Designing a nanobody against a Pontibacter DUF4625 protein

A valine sits on one strand of the DUF4625 domain-containing protein from Pontibacter, offering a hydrophobic foothold in a site rich in serine, threonine and asparagine. Here a nanobody is modelled against that site. None of these binders has been made or assayed, so every structure and outcome is a prediction.

Target sequence: MKIKAMLASMVAVCMLTACEDLFEDGSMQPDGSNPSLTVNNPSNNQAVTATSGLRVNVTAVDKDKFNEINFVLTSQNSDKAVVSFKKLSDKNVVVVDTTLNMTGVAPGAYTLKISATDKRTNLSEQNVLVNVK

Starting nanobody: EVQLQASGGGFVQPGGSLRLSCAASGSTLSVYAIGWFRQAPGKEREFVSAIRLSGDGDSYYADSVKGRFTISRDNSKNTVYLQMNSLRAEDTATYYCAPLYNSKSNSYYNYWGQGTQVTVSS

Predicted structure:
């Protein structure tokens, strides 16, 4: 019953030790191969209603497989999320095309933050302004 | 800011070929990849292909075009190409090229330009 779990642990430890030329400072810094994003929808300053929802159409590509694409809507006067949505993926191309539920979202100015994280902890973010009527 | 101009569309028979060009001007410092997207009348814009501008130039394809389309770049001309072979009627669309970014900065890059029309019909 002694086990191969120890071998997996040793591999994980080797992955965490600094290799000289792969890591700029030995911290959690990205390796320079960040996800690339474009936001097809919404348009900046797009007007929506809570009843219509918020369509999001985003394309992300990366040579490293993705972990997640995260969507967070916040009022411009607060850092409290009023809508959150996450798409998990382990592919090199991720397309998200869905409509976020906006039930209960008050009229006002909002920021949609779109974050893409790959399996190597690289991060890319974009923000889009949204007006809820 | 980067400006992208798509060209090379036209009318072609099924099974035919076209090569699209996406010429970049202005600053590409923050642009990590250039992608092709297409939109048929009455349909949503969809991803076609993308290529990284640095490194080995990793390429990405939608499943519907894998094996038929090839994306490439010529950095000396600041141009990305989409070679489209074995064209089908369902490839009929306006084709757009657009930048993909990896910045953490606030960025609103929904400019699509005019695109270039590809029509595949007998």
């Amino acid at each position: 019953m002694k086990i191969k779990a120890m071998l997996a642990s040793m591999v994980a430890v080797c992955m965490l030790t600094a290799c000289e030329d792969l890591f700029e400072d030995g911290s959690m810094q990205p390796d320079g191969s960040n996800p690339s994003l474009t936001v097809n929808n919404p348009s900046n300053n797009q007007a929506v209603t809570a009843t219509s929802g918020l369509r999001v159409n985003v394309t992300a590509v990366d040579k490293d497989k993705f972990n997640e694409i995260n969507f967070v809507l916040t009022s411009q006067n607060s850092d409290k999320a009023v809508v959150s949505f996450k798409k998990l993926s382990d592919k090199n191309v991720v397309v998200v095309d869905t409509t976020l539920n906006m039930t209960g979202v008050a009229p006002g100015a909002y920021t949609l933050k779109i974050s893409a994280t790959d399996k190597r902890t690289n991060l890319s973010e974009q923000n889009v302004l949204v007006n809820v009527k | 800011e980067v400006q992208l101009q798509a060209s090379g569309g036209g009318f072609v028979q099924p099974g035919g070929s076209l090569r699209l060009s996406c010429a970049a001007s202005g600053s590409t410092l923050s642009v990590y990849a250039i992608g092709w997207f297409r939109q048929a009348p009455g349909k949503e814009r969809e991803f076609v292909s993308a290529i990284r501008l640095s490194g080995d130039g990793d390429s990405y394809y939608a499943d519907s075009v894998k094996g038929r389309f090839t994306i490439s770049r010529d950095n000396s001309k600041n141009t990305v190409y989409l070679q489209m072979n074995s064209l089908r009627a369902e490839d009929t669309a306006t084709y757009y090229c657009a930048p993909l970014y990896n910045s953490k900065s606030n960025s609103y890059y929904n400019y699509w330009g005019q695109g270039t029309q590809v029509t595949v019909s007998s």

Numbering runs sequentially along each chain, without an antibody scheme. The valine is target V61, covered at the start by binder F47, A50, Y60 and L100. The binder's CDR3 loop runs along target S36 to T38 and reaches another strand at E125 to V128. Each candidate is built from the running best and compared with it.

1. Y32N scores far above the starting design. The CDR1 tyrosine only grazes target G32 and S36, whereas asparagine packs against S36 and hydrogen bonds to it and to the backbone of target N34. A compact amide probably suits this polar spot better than a bulky ring. Although binder L100 and N102 lose some packing, Y32N is carried forward.

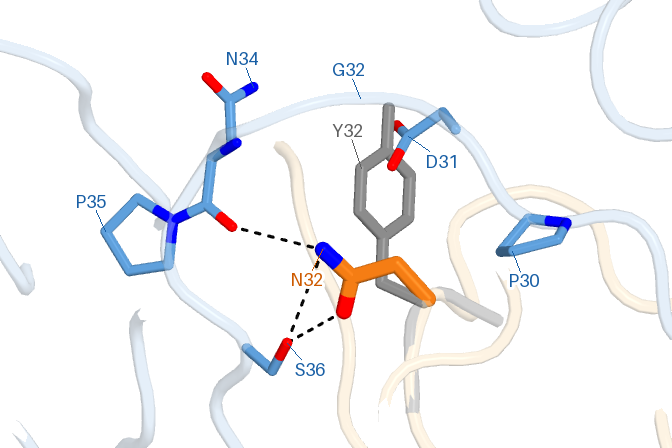
Y32N, with the old side chain in gray, the new one in orange, and target residues including G32, N34 and S36 in blue. Each close-up shows one of several predicted models, with close polar atoms joined by dashes; the description keeps to bonds found in a majority of the models.

2. L100M+Y108N scores above the running best, and both CDR3 mutations are kept. Methionine retains leucine's contacts with target S36, L37 and T38 and extends to T59 and V61. N108 gives up the tyrosine's packing against target N44, N127 and V128. The binder shifts, and its N102 gains hydrogen bonds to the backbone of target L123 and E125. Methionine's reach may help, but neither mutation can be credited alone.

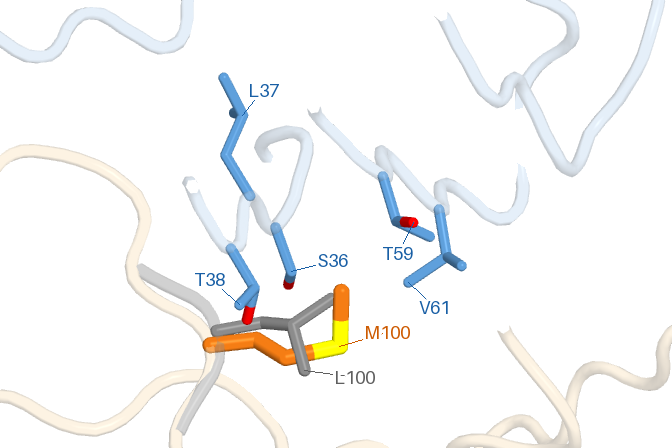
L100M beside target S36, L37, T38, T59 and V61.

3. R52T+S54R scores about level with the running best, which stays in place. In CDR2, threonine drops the arginine's hydrogen bond to the target N34 backbone, while position 54 finds no lasting partner before or after. As the pose shifts, new contacts with target V39 and N40 may offset bonds lost by binder N32 and N102.

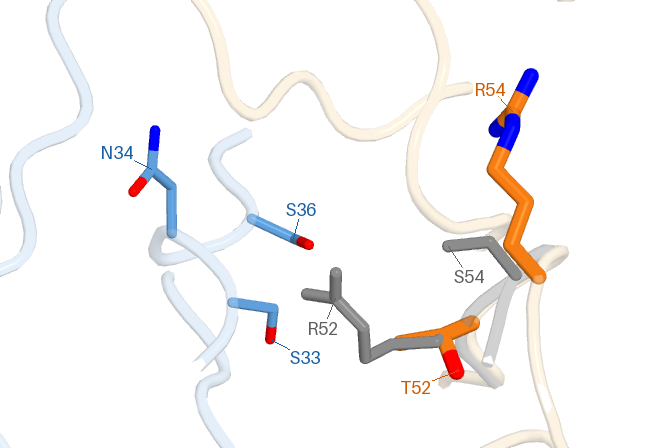
R52T+S54R with target S33, N34 and S36.

4. With S105Q+N108Q, the candidate scores below the running best. In CDR3, Q105 gains a backbone hydrogen bond with target N127, and Q108 merely brushes target Q126. Other bonds form too, but binder N32, R45 and N102 lose theirs to target N34, N40 and L123, apparently a poor exchange.

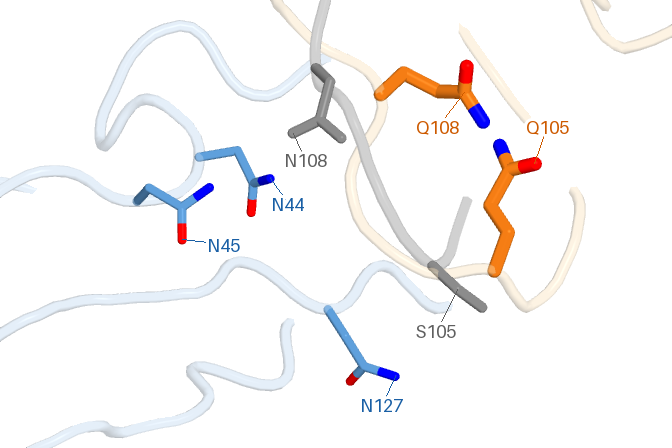
S105Q+N108Q near target N44, N45 and N127.

5. P99H scores below the running best. The backbone of this CDR3 proline hydrogen bonds to target T38, which histidine hardly reaches. The binder moves, and its D58 leaves target K63. Proline's rigid ring may hold the loop in a useful shape.

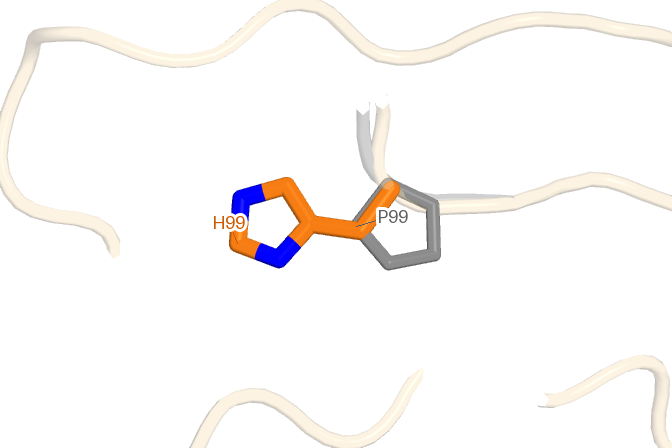
P99H, with the old binder laid onto the new pose and no target residue near enough to draw.

6. M100T scores far below the running best. Methionine spans the target from S36 to V61, but with threonine the binder cannot be placed reliably. A short, branched, polar side chain probably cannot cover that surface.

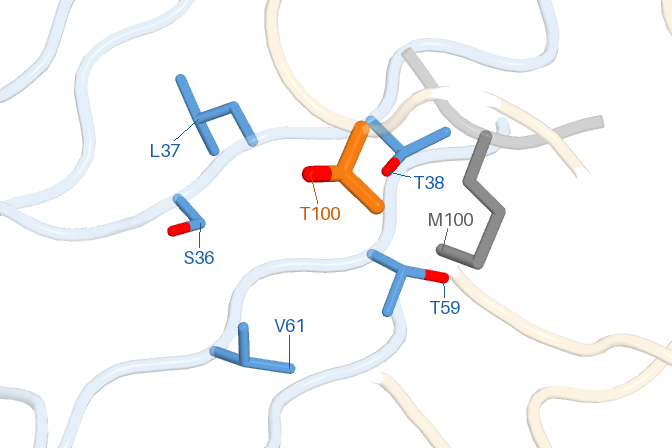
M100T with target S36, L37, T38, T59 and V61.

7. Y101W+S103H scores above the running best and takes its place. Tryptophan keeps the tyrosine's backbone pairing with target L37, and its backbone also bonds to target Q126. Histidine trades serine's hydrogen bond to target E125 for packing against S124 and E125. Together they may seat CDR3 better along this strand, though their separate shares are unknown.

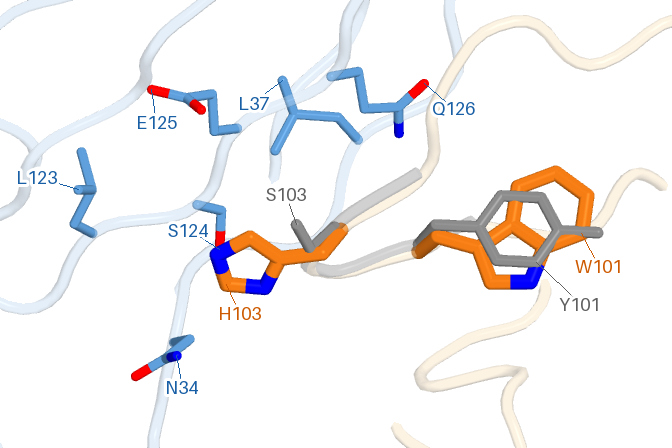
Y101W+S103H among target L37, S124, E125 and Q126.

8. The CDR3 pair N102M+Y111G scores below the running best. Methionine preserves asparagine's backbone bonds and its packing against target N34, but loses the side-chain hydrogen bond to target S36. Glycine removes the ring that rests on target T38. Either loss could matter, as could binder N106 letting go of target N44 and L129.

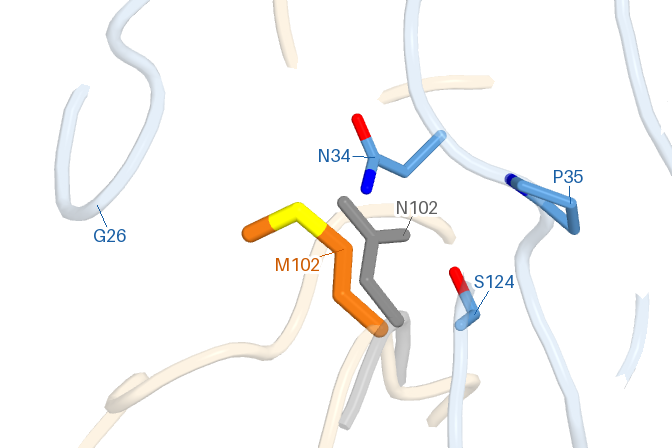
N102M near target N34, P35 and S124, with the old binder laid onto the new pose.

9. M100N scores far below the running best. No dependable arrangement of the complex emerges to replace methionine's contacts. Asparagine is shorter and much more polar, likely a poor partner for target L37 and V61.

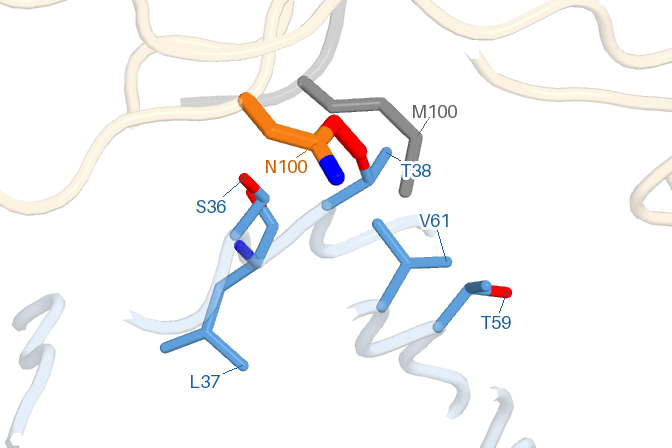
M100N alongside target S36, L37, T38, T59 and V61.

10. For M100Y+N102H, the score is far below the running best. The binder's placement is uncertain, so the new contacts cannot be read. A rigid ring may not fit where methionine bends across target T38 and V61, but replacing binder N102 could also contribute.

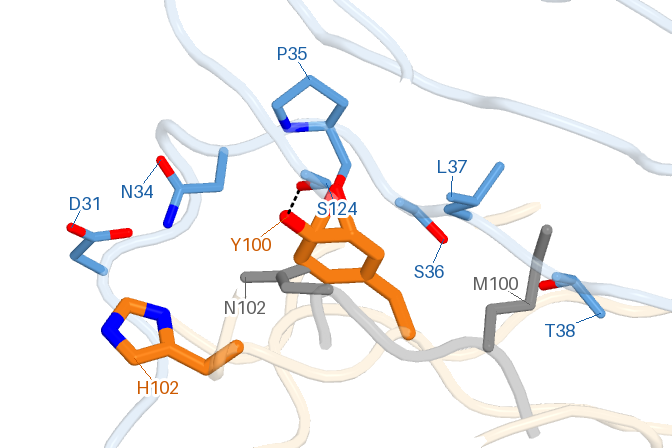
M100Y+N102H with target N34, S36, L37, T38 and S124.

11. M100T, now in a binder carrying W101 and H103, scores far below the running best. Again the complex has no trustworthy pose. The added contacts around target S124 to Q126 do not appear to make up for losing methionine.

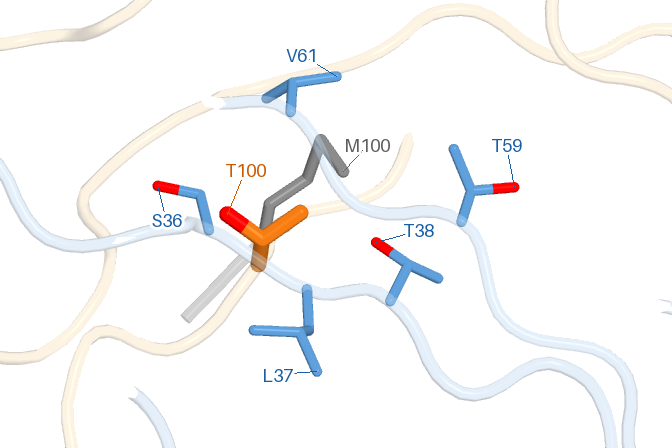
M100T laid onto the earlier design's pose, with target S36, L37, T38, T59 and V61.

12. N108E+Y111W scores below the running best. Glutamate loses asparagine's hydrogen bond to target N44, and tryptophan, despite its size, only skims target T38 where tyrosine packs. Both CDR3 positions seem to fit less well, and the cost cannot be split between them.

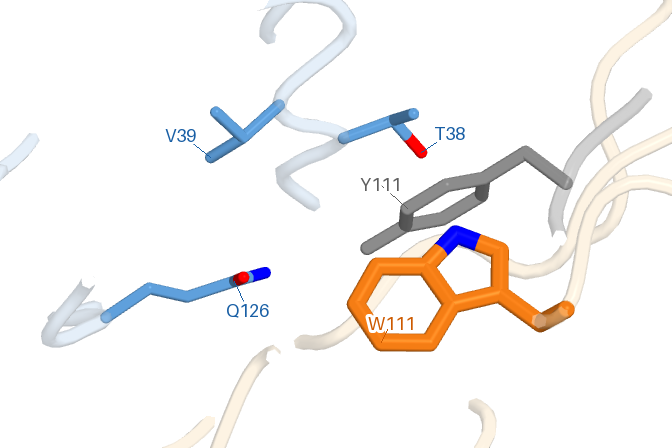
Y111W beside target T38, V39 and Q126.

13. On its own, N106D scores below the running best. The CDR3 asparagine lies against target L129 and bonds through its backbone to target N44 and N127, while aspartate holds no stable contact. Their shapes are nearly identical, which suggests that a negative charge is unwelcome here, perhaps because of the nearby leucine.

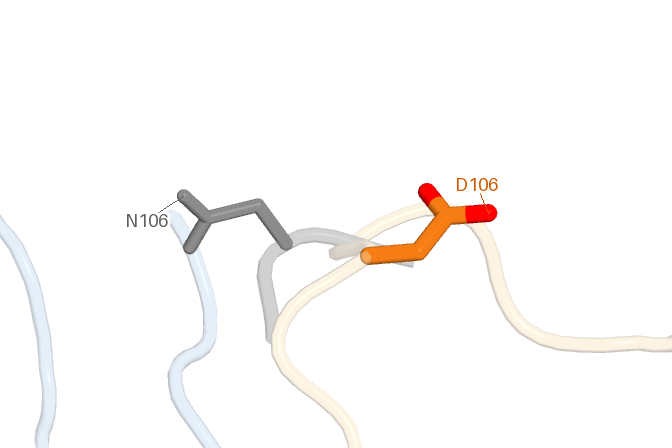
N106D, with the old binder laid onto the new pose and no target residue within drawing range.

14. N102Y scores roughly even with the running best and is not kept. Tyrosine still packs against target N34 and pairs its backbone with E125, but loses the bonds to S36 and S124. Binder N32 gains contacts with target N34, P35 and S36, which may compensate.

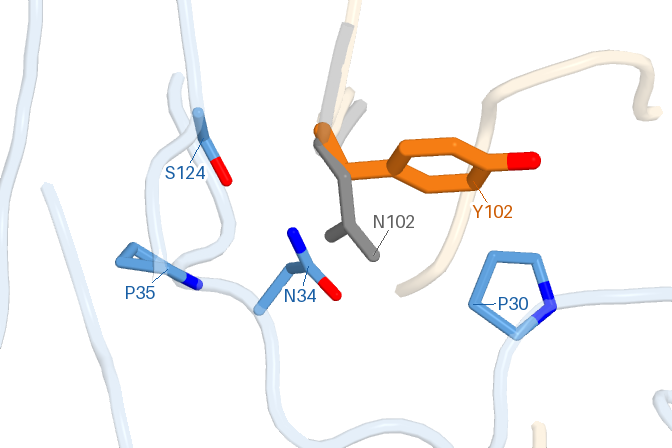
N102Y near target N34, P35 and S124, with the old binder laid onto the new pose.

15. R52G+H103S scores below the running best. Glycine loses the CDR2 hydrogen bond to target N34, serine gives up histidine's packing against target S124 and E125, and the pose changes. Candidate 3 loses R52 at no clear cost, which hints that H103 matters more, although glycine could also loosen CDR2.

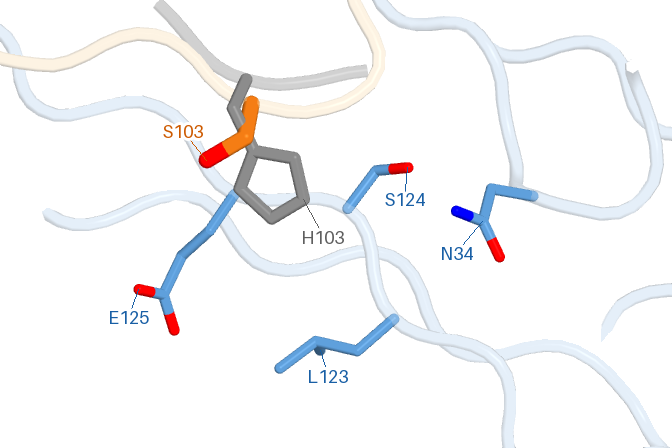
H103S with target N34, L123, S124 and E125.

16. H103S+K104E scores far below the running best. Binder K104 pairs its backbone with target E125 and N127 and lies against Q126, whereas glutamate only grazes E125. Histidine's packing also fades, and binder N102 loses its backbone pairing as the pose shifts. Repulsion between the new glutamate and target E125 is a plausible cause, though K104E is not tried alone.

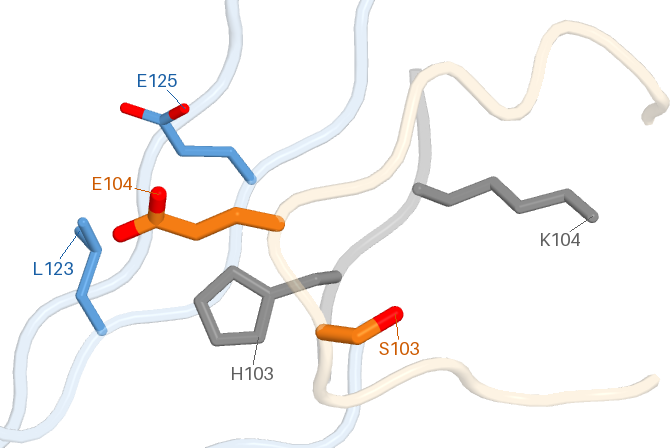
H103S+K104E near target L123 and E125, with the old binder laid onto the new pose.

The best design overall is candidate 7, carrying Y32N+L100M+Y101W+S103H+Y108N. It scores far above the start, and its interface is predicted with confidence.

Final nanobody: EVQLQASGGGFVQPGGSLRLSCAASGSTLSVNAIGWFRQAPGKEREFVSAIRLSGDGDSYYADSVKGRFTISRDNSKNTVYLQMNSLRAEDTATYYCAPMWNHKSNSNYNYWGQGTQVTVSS

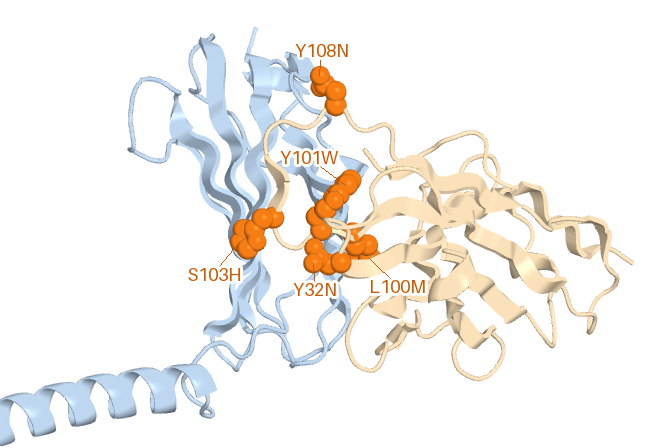
The whole final complex, with the target in pale blue, the binder in pale orange and the side chains that differ from the start as orange spheres.

The predictions favor a binder that covers the target's T38, T59 and V61 surface with nonpolar and aromatic side chains. Binder F37, F47, A50, Y60, Y111 and W112 share that job with position 100, where a flexible hydrophobic residue, preferably methionine, fits best. At the edge, binder E44 forms a salt bridge with target R55. Most of these supporting positions are never varied, so their importance is inferred from contacts alone.

The predictions also favor a CDR3 that pairs its backbone with target L37, E125 and N127, through binder W101, N102, K104 and N106. Proline at 99 and neutral asparagine at 106 each outscore the alternative tried, while 102 accepts asparagine or tyrosine. Support for W101, H103, K104, N108 and Y111 comes only from paired mutations. In CDR1, asparagine in place of tyrosine at 32 gives the clearest isolated gain. For predicted binding, avoid short polar residues at 100, histidine at 99, aspartate at 106 and, less certainly, a ring at 100 or glutamate at 104 or 108.